# Mutating a minibinder against a thioesterase domain-containing protein

The target is a thioesterase domain-containing protein.

Target sequence: MFTTVIVPRVSETDGVGHINNTTIPVWFEAGREEIFKMFTPDLSFKNWRMVIIHMEVDYVNQIYYGKEVTVYTGIERIGNTSLTIYEEIHQSGRLCAKGRSVYVNFNFETQRPEPIPDEIRKKLNEHLWRPQE

Starting binder sequence: SKNYDFSALYISDPEVLEEAVILFFASGGTLEDLLRGILVFADRGKTYTRRKVTVYDRRNDEDSVRQVYKLVAIEDN

The two are predicted to dock like this:
Amino acid sequence: MFTTVIVPRVSETDGVGHINNTTIPVWFEAGREEIFKMFTPDLSFKNWRMVIIHMEVDYVNQIYYGKEVTVYTGIERIGNTSLTIYEEIHQSGRLCAKGRSVYVNFNFETQRPEPIPDEIRKKLNEHLWRPQE
Amino acid sequence: SKNYDFSALYISDPEVLEEAVILFFASGGTLEDLLRGILVFADRGKTYTRRKVTVYDRRNDEDSVRQVYKLVAIEDN
């Protein structure tokens, strides 16, 4: 499981002090950087692999300007060519949003999904995290 | 590929989604079309797409409504 601390910006608000729900997917993406580095260590677009093909977001509580948020990011499922990421946003110890995002290991030269290499699969297995029921 | 009956399945299942995407690209799909929300693929003589459907969720003793994607056969009327 990865943790990322984000300081909300005034431009991310709805104008009355709540964080706009359109910001939540962007914060989730910020939390995925360590996973992106597993596939593309230099984060170059020349070698980029991770293409998001599906995302689900549950908005649980409002997020307020003026306090940090923490994004928690983990691996829910490792498929053959795809990866399911489970993610949560917390503020002041309170769950505010949760999401699931599906990425494909995509080869831009062949325009096809490819199997996740074994060395990357081993790294992903170190960060397995499933939602609590 | 696996022998799914796609007309009984939901795209929220990651194994189903993975196979549907593989078949989408094998059917001539492009990444641009996929990112625009197009998911159309052929399997064993049938063509499938995703359709948004309403599901009633009765967890927590409340009637709630969710929108989910179900796979449907286009040519299986």

None of these binders has been made or assayed, so every structure and binding effect is a prediction.

## The binder's helices and third strand

The first mutant combines E18Y and L31Y. Binder E18, on helix 1, lies against target G79, N80 and S82, hydrogen-bonding to the backbone of N80, T81 and S82 and to the S82 side chain. Binder L31, on helix 2, nestles against target V51, F106 and F108. By the model's reckoning, this mutant binds far more weakly than the starting sequence, which remains the working design. No reliable pose emerges. Tyrosine may suit neither the polar site nor the greasy one, but the effects cannot be separated.

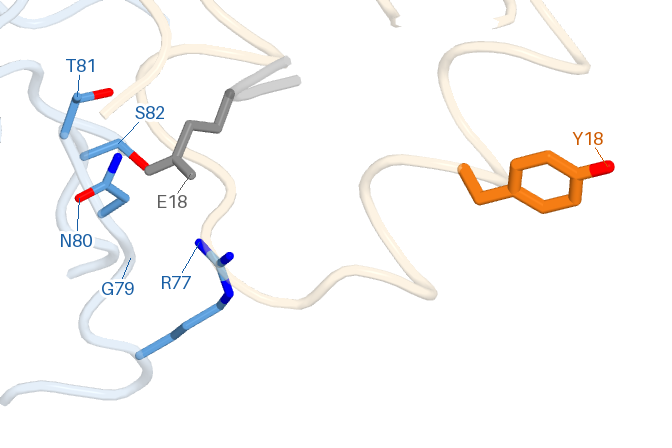
E18Y overlaid on the earlier pose, with the old side chain gray, the new one orange, and target R77 and G79 to S82 blue. Dashes in these pictures mark polar contacts in a single prediction; the discussion ignores those that don't recur across predictions.

Next come E15W and L31M. Binder E15 only grazes target R77, while L31 occupies its hydrophobic patch. Introduce both and what you get is a steep decline in predicted binding. The model cannot place this binder with confidence. Losing a negative charge near arginine could contribute, as could trading branched leucine for flexible methionine.

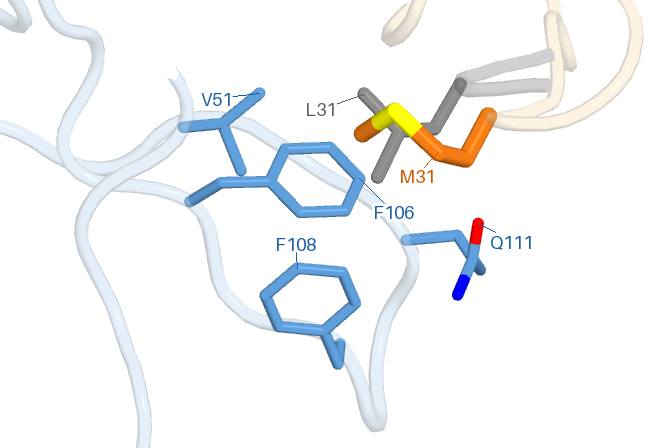
L31M beside target V51, F106, F108 and Q111.

E15Y, E18Q and L31T alter the binder residues facing target R77, the G79 to S82 stretch and the F106 patch, respectively. Under these mutations, computed affinity moves sharply downward. No dependable pose is found. Glutamine lacks glutamate's charge and threonine offers less nonpolar surface than leucine, so several contacts may weaken together.

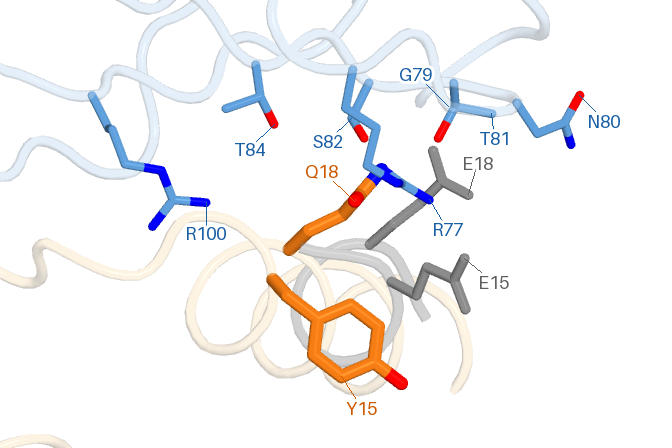
E18Q and E15Y on the earlier pose, near target R77, G79 to S82, T84 and R100.

V65E changes a residue on binder strand 3 that has no lasting contact with the target. Carrying it, the binder is predicted to be severely impaired relative to the working design. Its placement becomes uncertain, and the contacts do not explain the loss.

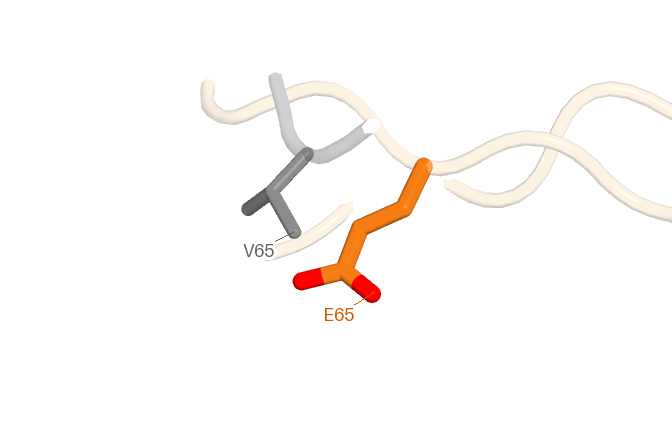
V65E on the earlier pose, with no target residue near enough to draw.

## Around the binder's first helix

E15D shortens the acidic side chain that brushes target R77. The predicted affinity of this mutant, set against the working design, comes out ahead. Binder D15 now forms a salt bridge with R77, probably because the shorter, less flexible side chain holds its charge in a better position. E15D joins the working design, in which binder E18 also pairs with R77.

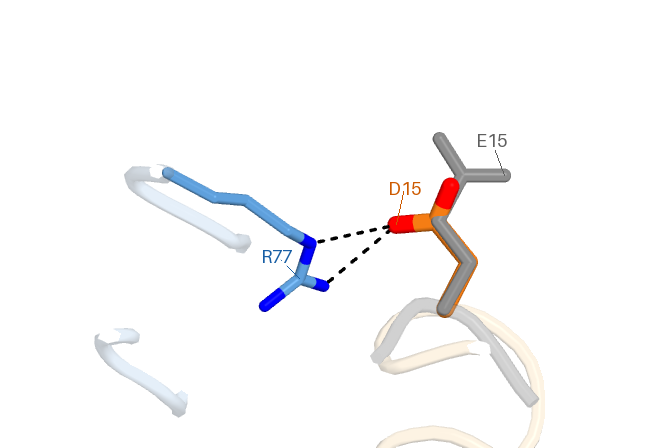
E15D beside target R77.

E18L and I22H replace that hydrogen-bonding glutamate and an isoleucine that skims target T81. Predicted binding after these mutations: greatly reduced. The mutant has no trustworthy pose. Leucine's side chain can form neither hydrogen bonds nor a salt bridge, a likely cost, though histidine may add its own.

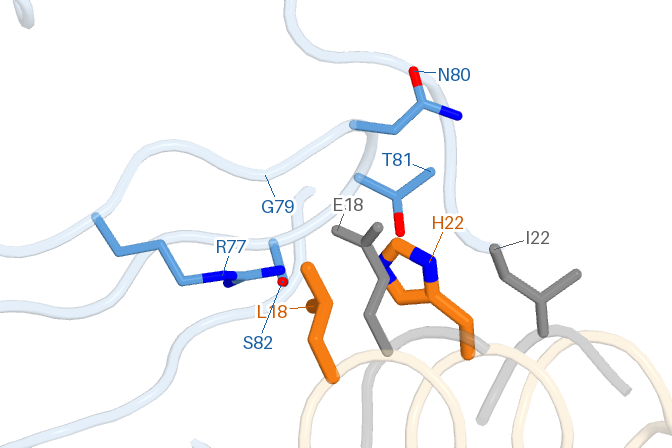
E18L and I22H on the earlier pose, with target R77 and G79 to S82.

D15E lengthens the residue bridging to target R77, while A26D and V65E put acids at binder positions without stable contacts. The model rates this mutant a far weaker binder than the working design, and cannot settle on a pose. D15E undoes a gain and V65E has already hurt alone, so the result says little about A26D.

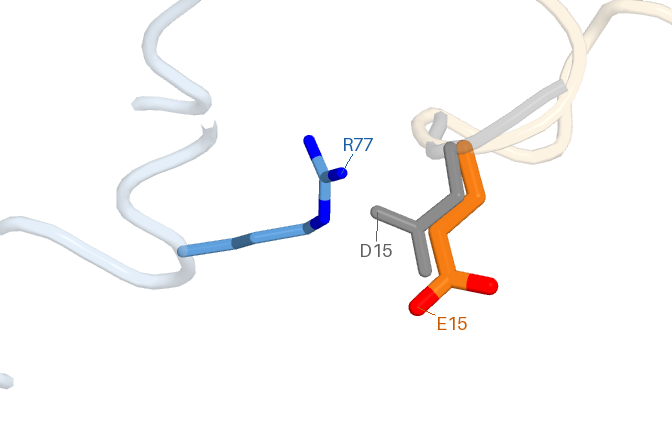
D15E beside target R77.

A26D on helix 1 now comes with E62Y and Q67Y on strand 3. None of the original residues touches the target consistently. Introduce the three and you get a large drop in predicted binding. With no credible pose, the contacts cannot say which mutation is responsible.

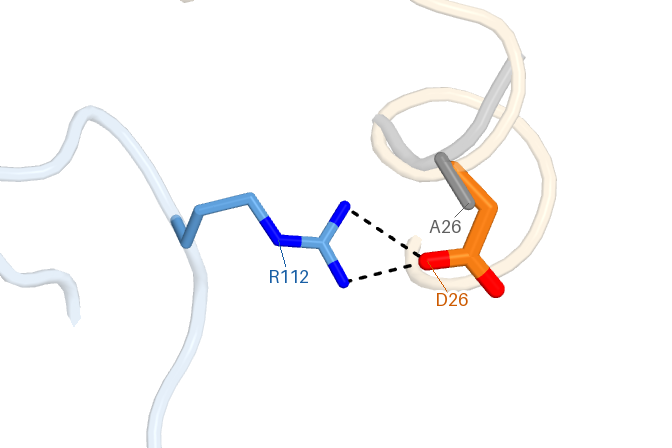
A26D beside target R112.

E18Y, this time alone, replaces the glutamate linked to target R77 and N80 to S82. Under this mutation, modelled affinity falls a long way, and the pose is uncertain. Here the loss belongs to a single position. A compact, charged carboxylate can accept several hydrogen bonds while pairing with arginine, which a bulky, neutral phenol probably cannot match.

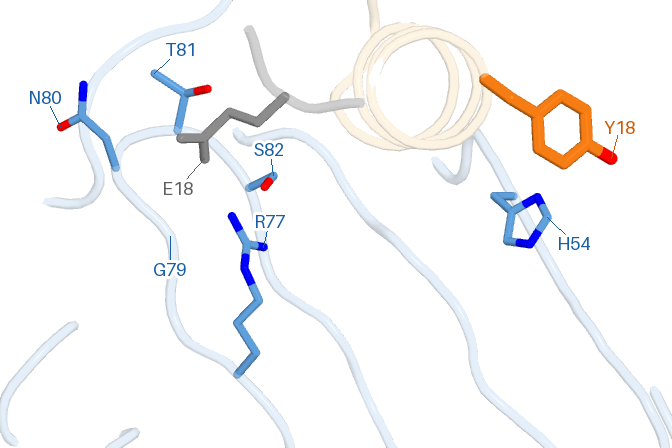
E18Y on the earlier pose, with target H54, R77 and G79 to S82.

D15Q and E18Y replace both binder acids that pair with target R77. With these mutations, the binder is expected to bind much less well than the working design. No convincing complex is predicted. E18Y is enough to cause a large loss, so the effect of D15Q stays unknown.

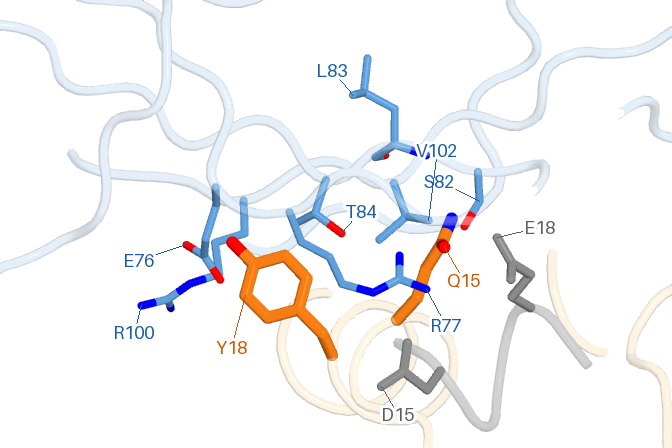
E18Y and D15Q on the earlier pose, with target residues including R77, S82, T84 and R100.

L17Y changes the binder leucine resting against target I53, H54 and V102. Its computed affinity comes out far behind that of the working design. The binder cannot be reliably placed. The space that accommodates leucine may be too tight or too nonpolar for a hydroxyl-bearing ring.

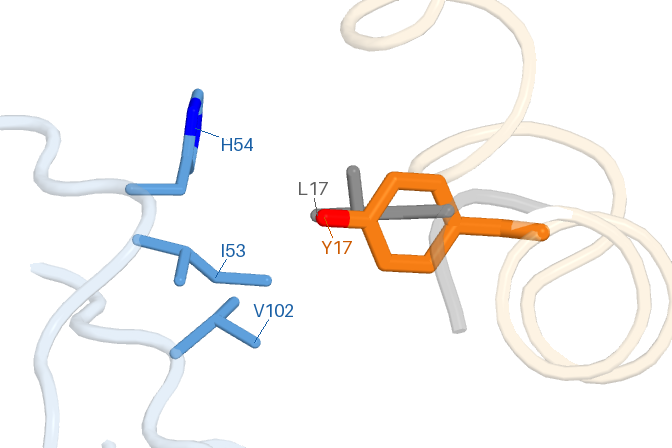
L17Y among target I53, H54 and V102.

D15R and E18K reverse the charges facing target R77, and L31A trims the side chain on target V51, F106 and F108. Modelled binding after these mutations: much reduced. The pose is unresolved. Repulsion from R77, lost hydrogen bonds and poorer hydrophobic packing are all plausible causes.

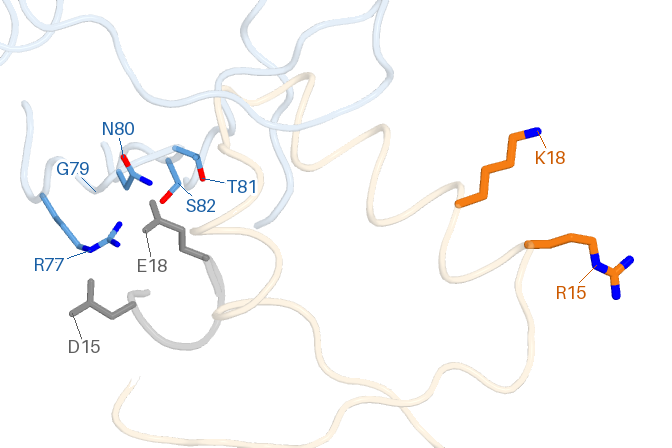
E18K and D15R on the earlier pose, near target R77 and G79 to S82.

E18D shortens the acid that reaches target R77 and N80 to S82, while F25M replaces the ring lying on target F106 and P113. By the model's reckoning, this is a much weaker binder than the working design, with no clear pose. Aspartate may fall short of its partners, or methionine may cover the surface less well than phenylalanine.

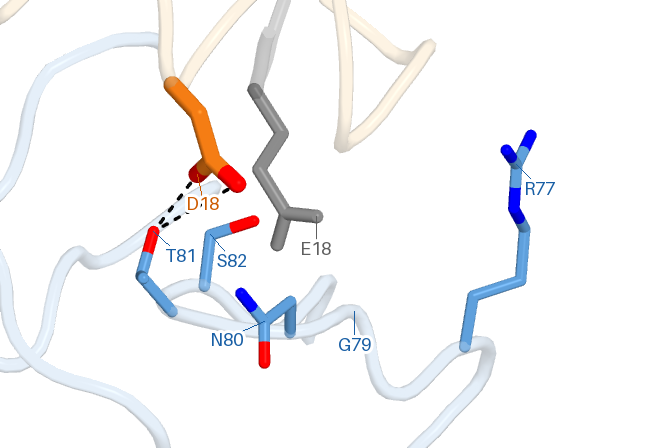
E18D beside target R77 and G79 to S82.

A26D and E62Y are now paired, at two binder positions lacking persistent target contacts. Introduce them and the result is an improvement in predicted binding. Binder D26 forms a salt bridge with target R112, while Y62 makes no stable contact. Binder F25 gains packing and a backbone hydrogen bond with R112, and binder I22 settles against target P113.

The salt bridge is a likely contributor, though neither mutation is tested alone. The earlier mutant carrying this pair differs only by Q67Y, which is therefore harmful in that setting. A26D and E62Y both enter the working design.

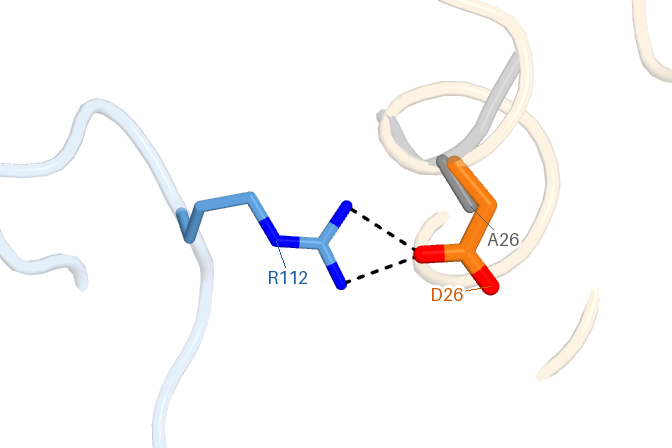
A26D beside target R112.

## Across the binder's helices and strands

I22Q, L31R and L35I change three nonpolar binder residues. I22 meets target T81 and P113, L31 sits on the F106 patch, and L35 lightly touches target V51 and I52. Under these mutations, predicted affinity drops steeply, and no firm pose remains. Placing arginine's charge against a hydrophobic patch is one plausible cause, but it is not isolated.

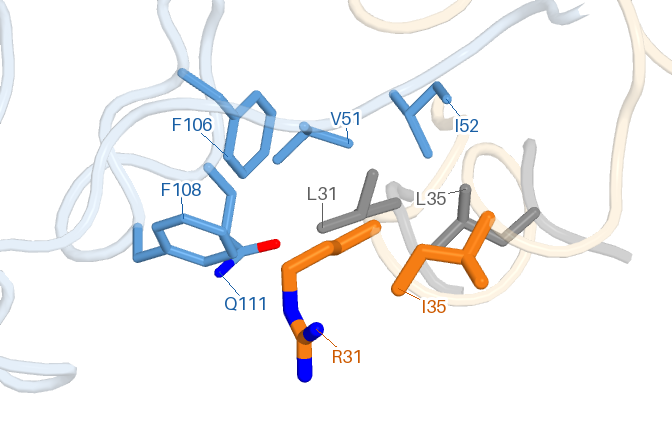
L31R and L35I with target V51, I52, F106, F108 and Q111.

D63E, V65E and Q67Y all lie on binder strand 3, at positions with no sustained target contact. Carrying them, the binder is greatly improved in predicted binding over the working design.

The pose shifts, and the backbones of binder E63, E65 and Y67 hydrogen-bond to those of target Y59, V57 and M55, respectively, as neighbouring strands do in a β-sheet. E65 also packs against and hydrogen-bonds to target Y59. Y67 lies on target H54 and M55, with a backbone hydrogen bond to H54, and binder Y62 reaches target D58 and Y59. On helix 1, P14 trades a backbone hydrogen bond to target R77 for packing on target V102, while L17 leaves V102 and I22 leaves target P113.

Strand pairing probably drives the gain, but no single mutation can claim it. V65E and Q67Y each hurt earlier, so their effects seem to depend on the surrounding sequence. All three mutations are carried forward.

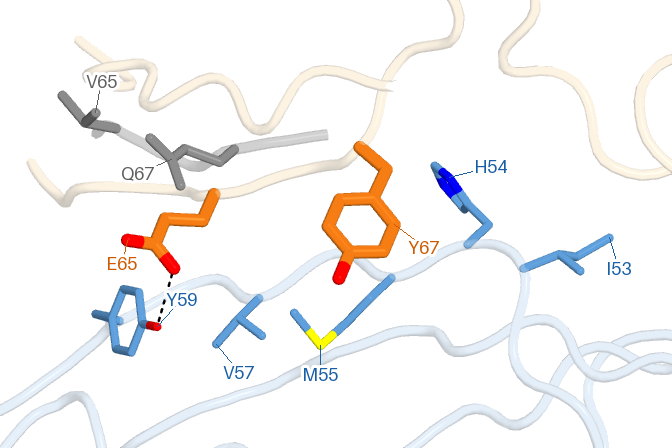
V65E and Q67Y, with the old binder overlaid on the new pose, beside target I53, H54, M55, V57 and Y59.

The next mutant carries S12Q, I22H and F25Q. Binder S12 grazes target H54, I22 grazes target T81 and R112, and F25 lies against target F106, R112 and P113. Set against the working design, its predicted affinity comes out far behind. The model offers no secure pose. Losing the aromatic ring may matter, although I22H also appears in an earlier weakened mutant.

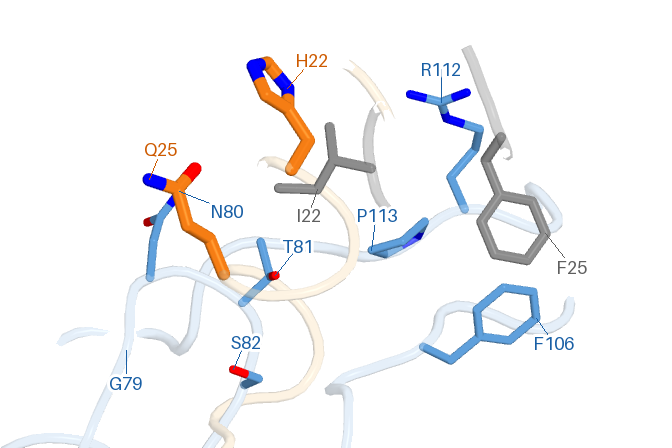
F25Q and I22H on the earlier pose, with target residues including T81, F106, R112 and P113.

L17T, L31M and Y67D alter the binder residues on target I53, the F106 patch, and H54 and M55, respectively. Computed binding after these mutations: sharply reduced. The binding geometry is uncertain. Threonine and aspartate are smaller and more polar than the residues they replace, so packing may suffer at several sites.

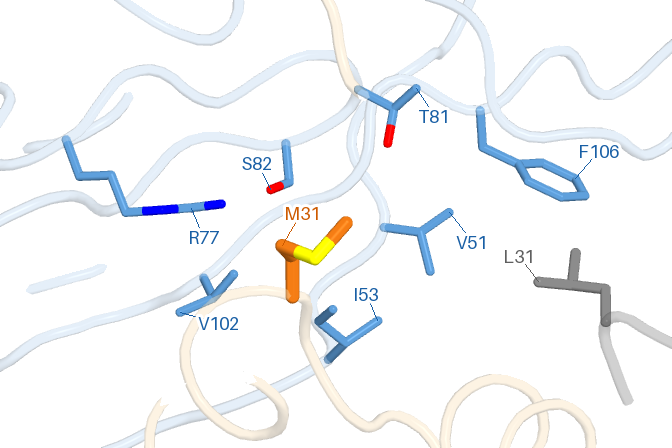
L31M on the earlier pose, with target residues including V51, I53, V102 and F106.

R50Y replaces an arginine on binder strand 2 that just brushes target I53. The model judges this mutant a stronger binder than the working design. Y50 itself holds no consistent contact, but binder R59 gains a salt bridge with target D58. Binder P14 loses its packing on target V102, as do binder Y62 and E65 on target Y59. The benefit appears indirect, and the contacts do not fully explain it. R50Y is kept.

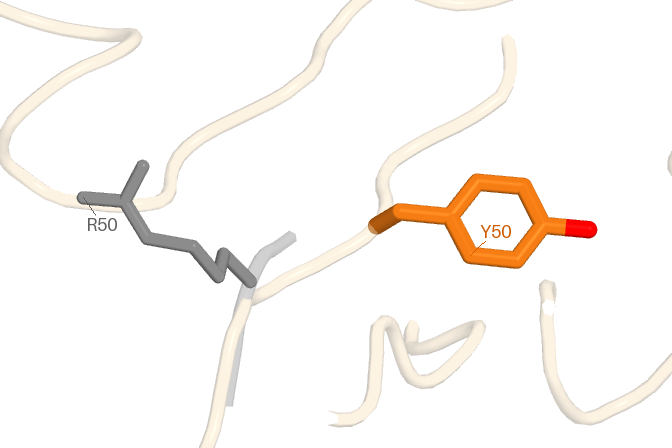
R50Y, with the old binder overlaid on the new pose and no target residue near enough to draw.

## The whole interface

The best design carries E15D, A26D, R50Y, E62Y, D63E, V65E and Q67Y. It is predicted to bind far better than the start, with a confidently modelled interface.

Final binder sequence: SKNYDFSALYISDPDVLEEAVILFFDSGGTLEDLLRGILVFADRGKTYTYRKVTVYDRRNDYESERYVYKLVAIEDN

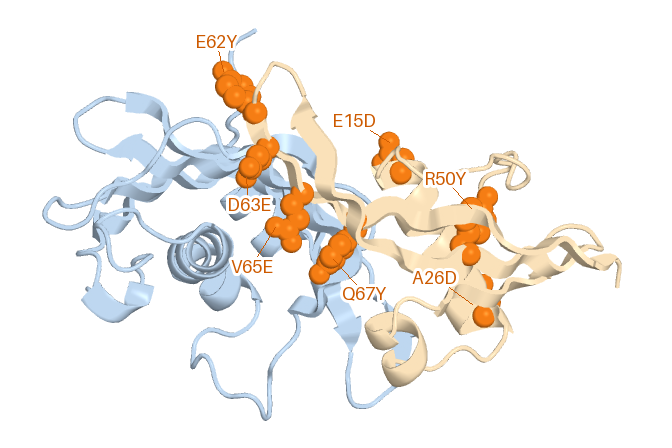
The final complex, with the target pale blue, the binder pale orange and the mutated side chains as orange spheres.

The predictions favor acids on binder helix 1: aspartate at 15 for target R77, glutamate at 18 for target R77 and the N80 to S82 backbone, and aspartate at 26 for target R112. They also favor keeping nonpolar side chains, with binder L17 and L34 on target I53, F25 on target F106, R112 and P113, and L31 on target V51, F106 and F108. Of these four, only L17 is tested alone.

Binder strand 3 is favored to pair with target M55 to Y59, carrying E63, E65 and Y67 as a set. Around that pairing, binder R59, Y62 and S64 engage target D58, binder R66 meets target E56, and binder Y69 meets target I53.

The predictions argue against tyrosine at binder positions 17 or 18, and against V65E or Q67Y outside that set. Every mutant that replaces binder E18, I22, F25 or L31 is predicted to bind far worse, usually with other mutations present, so these residues are best left in place.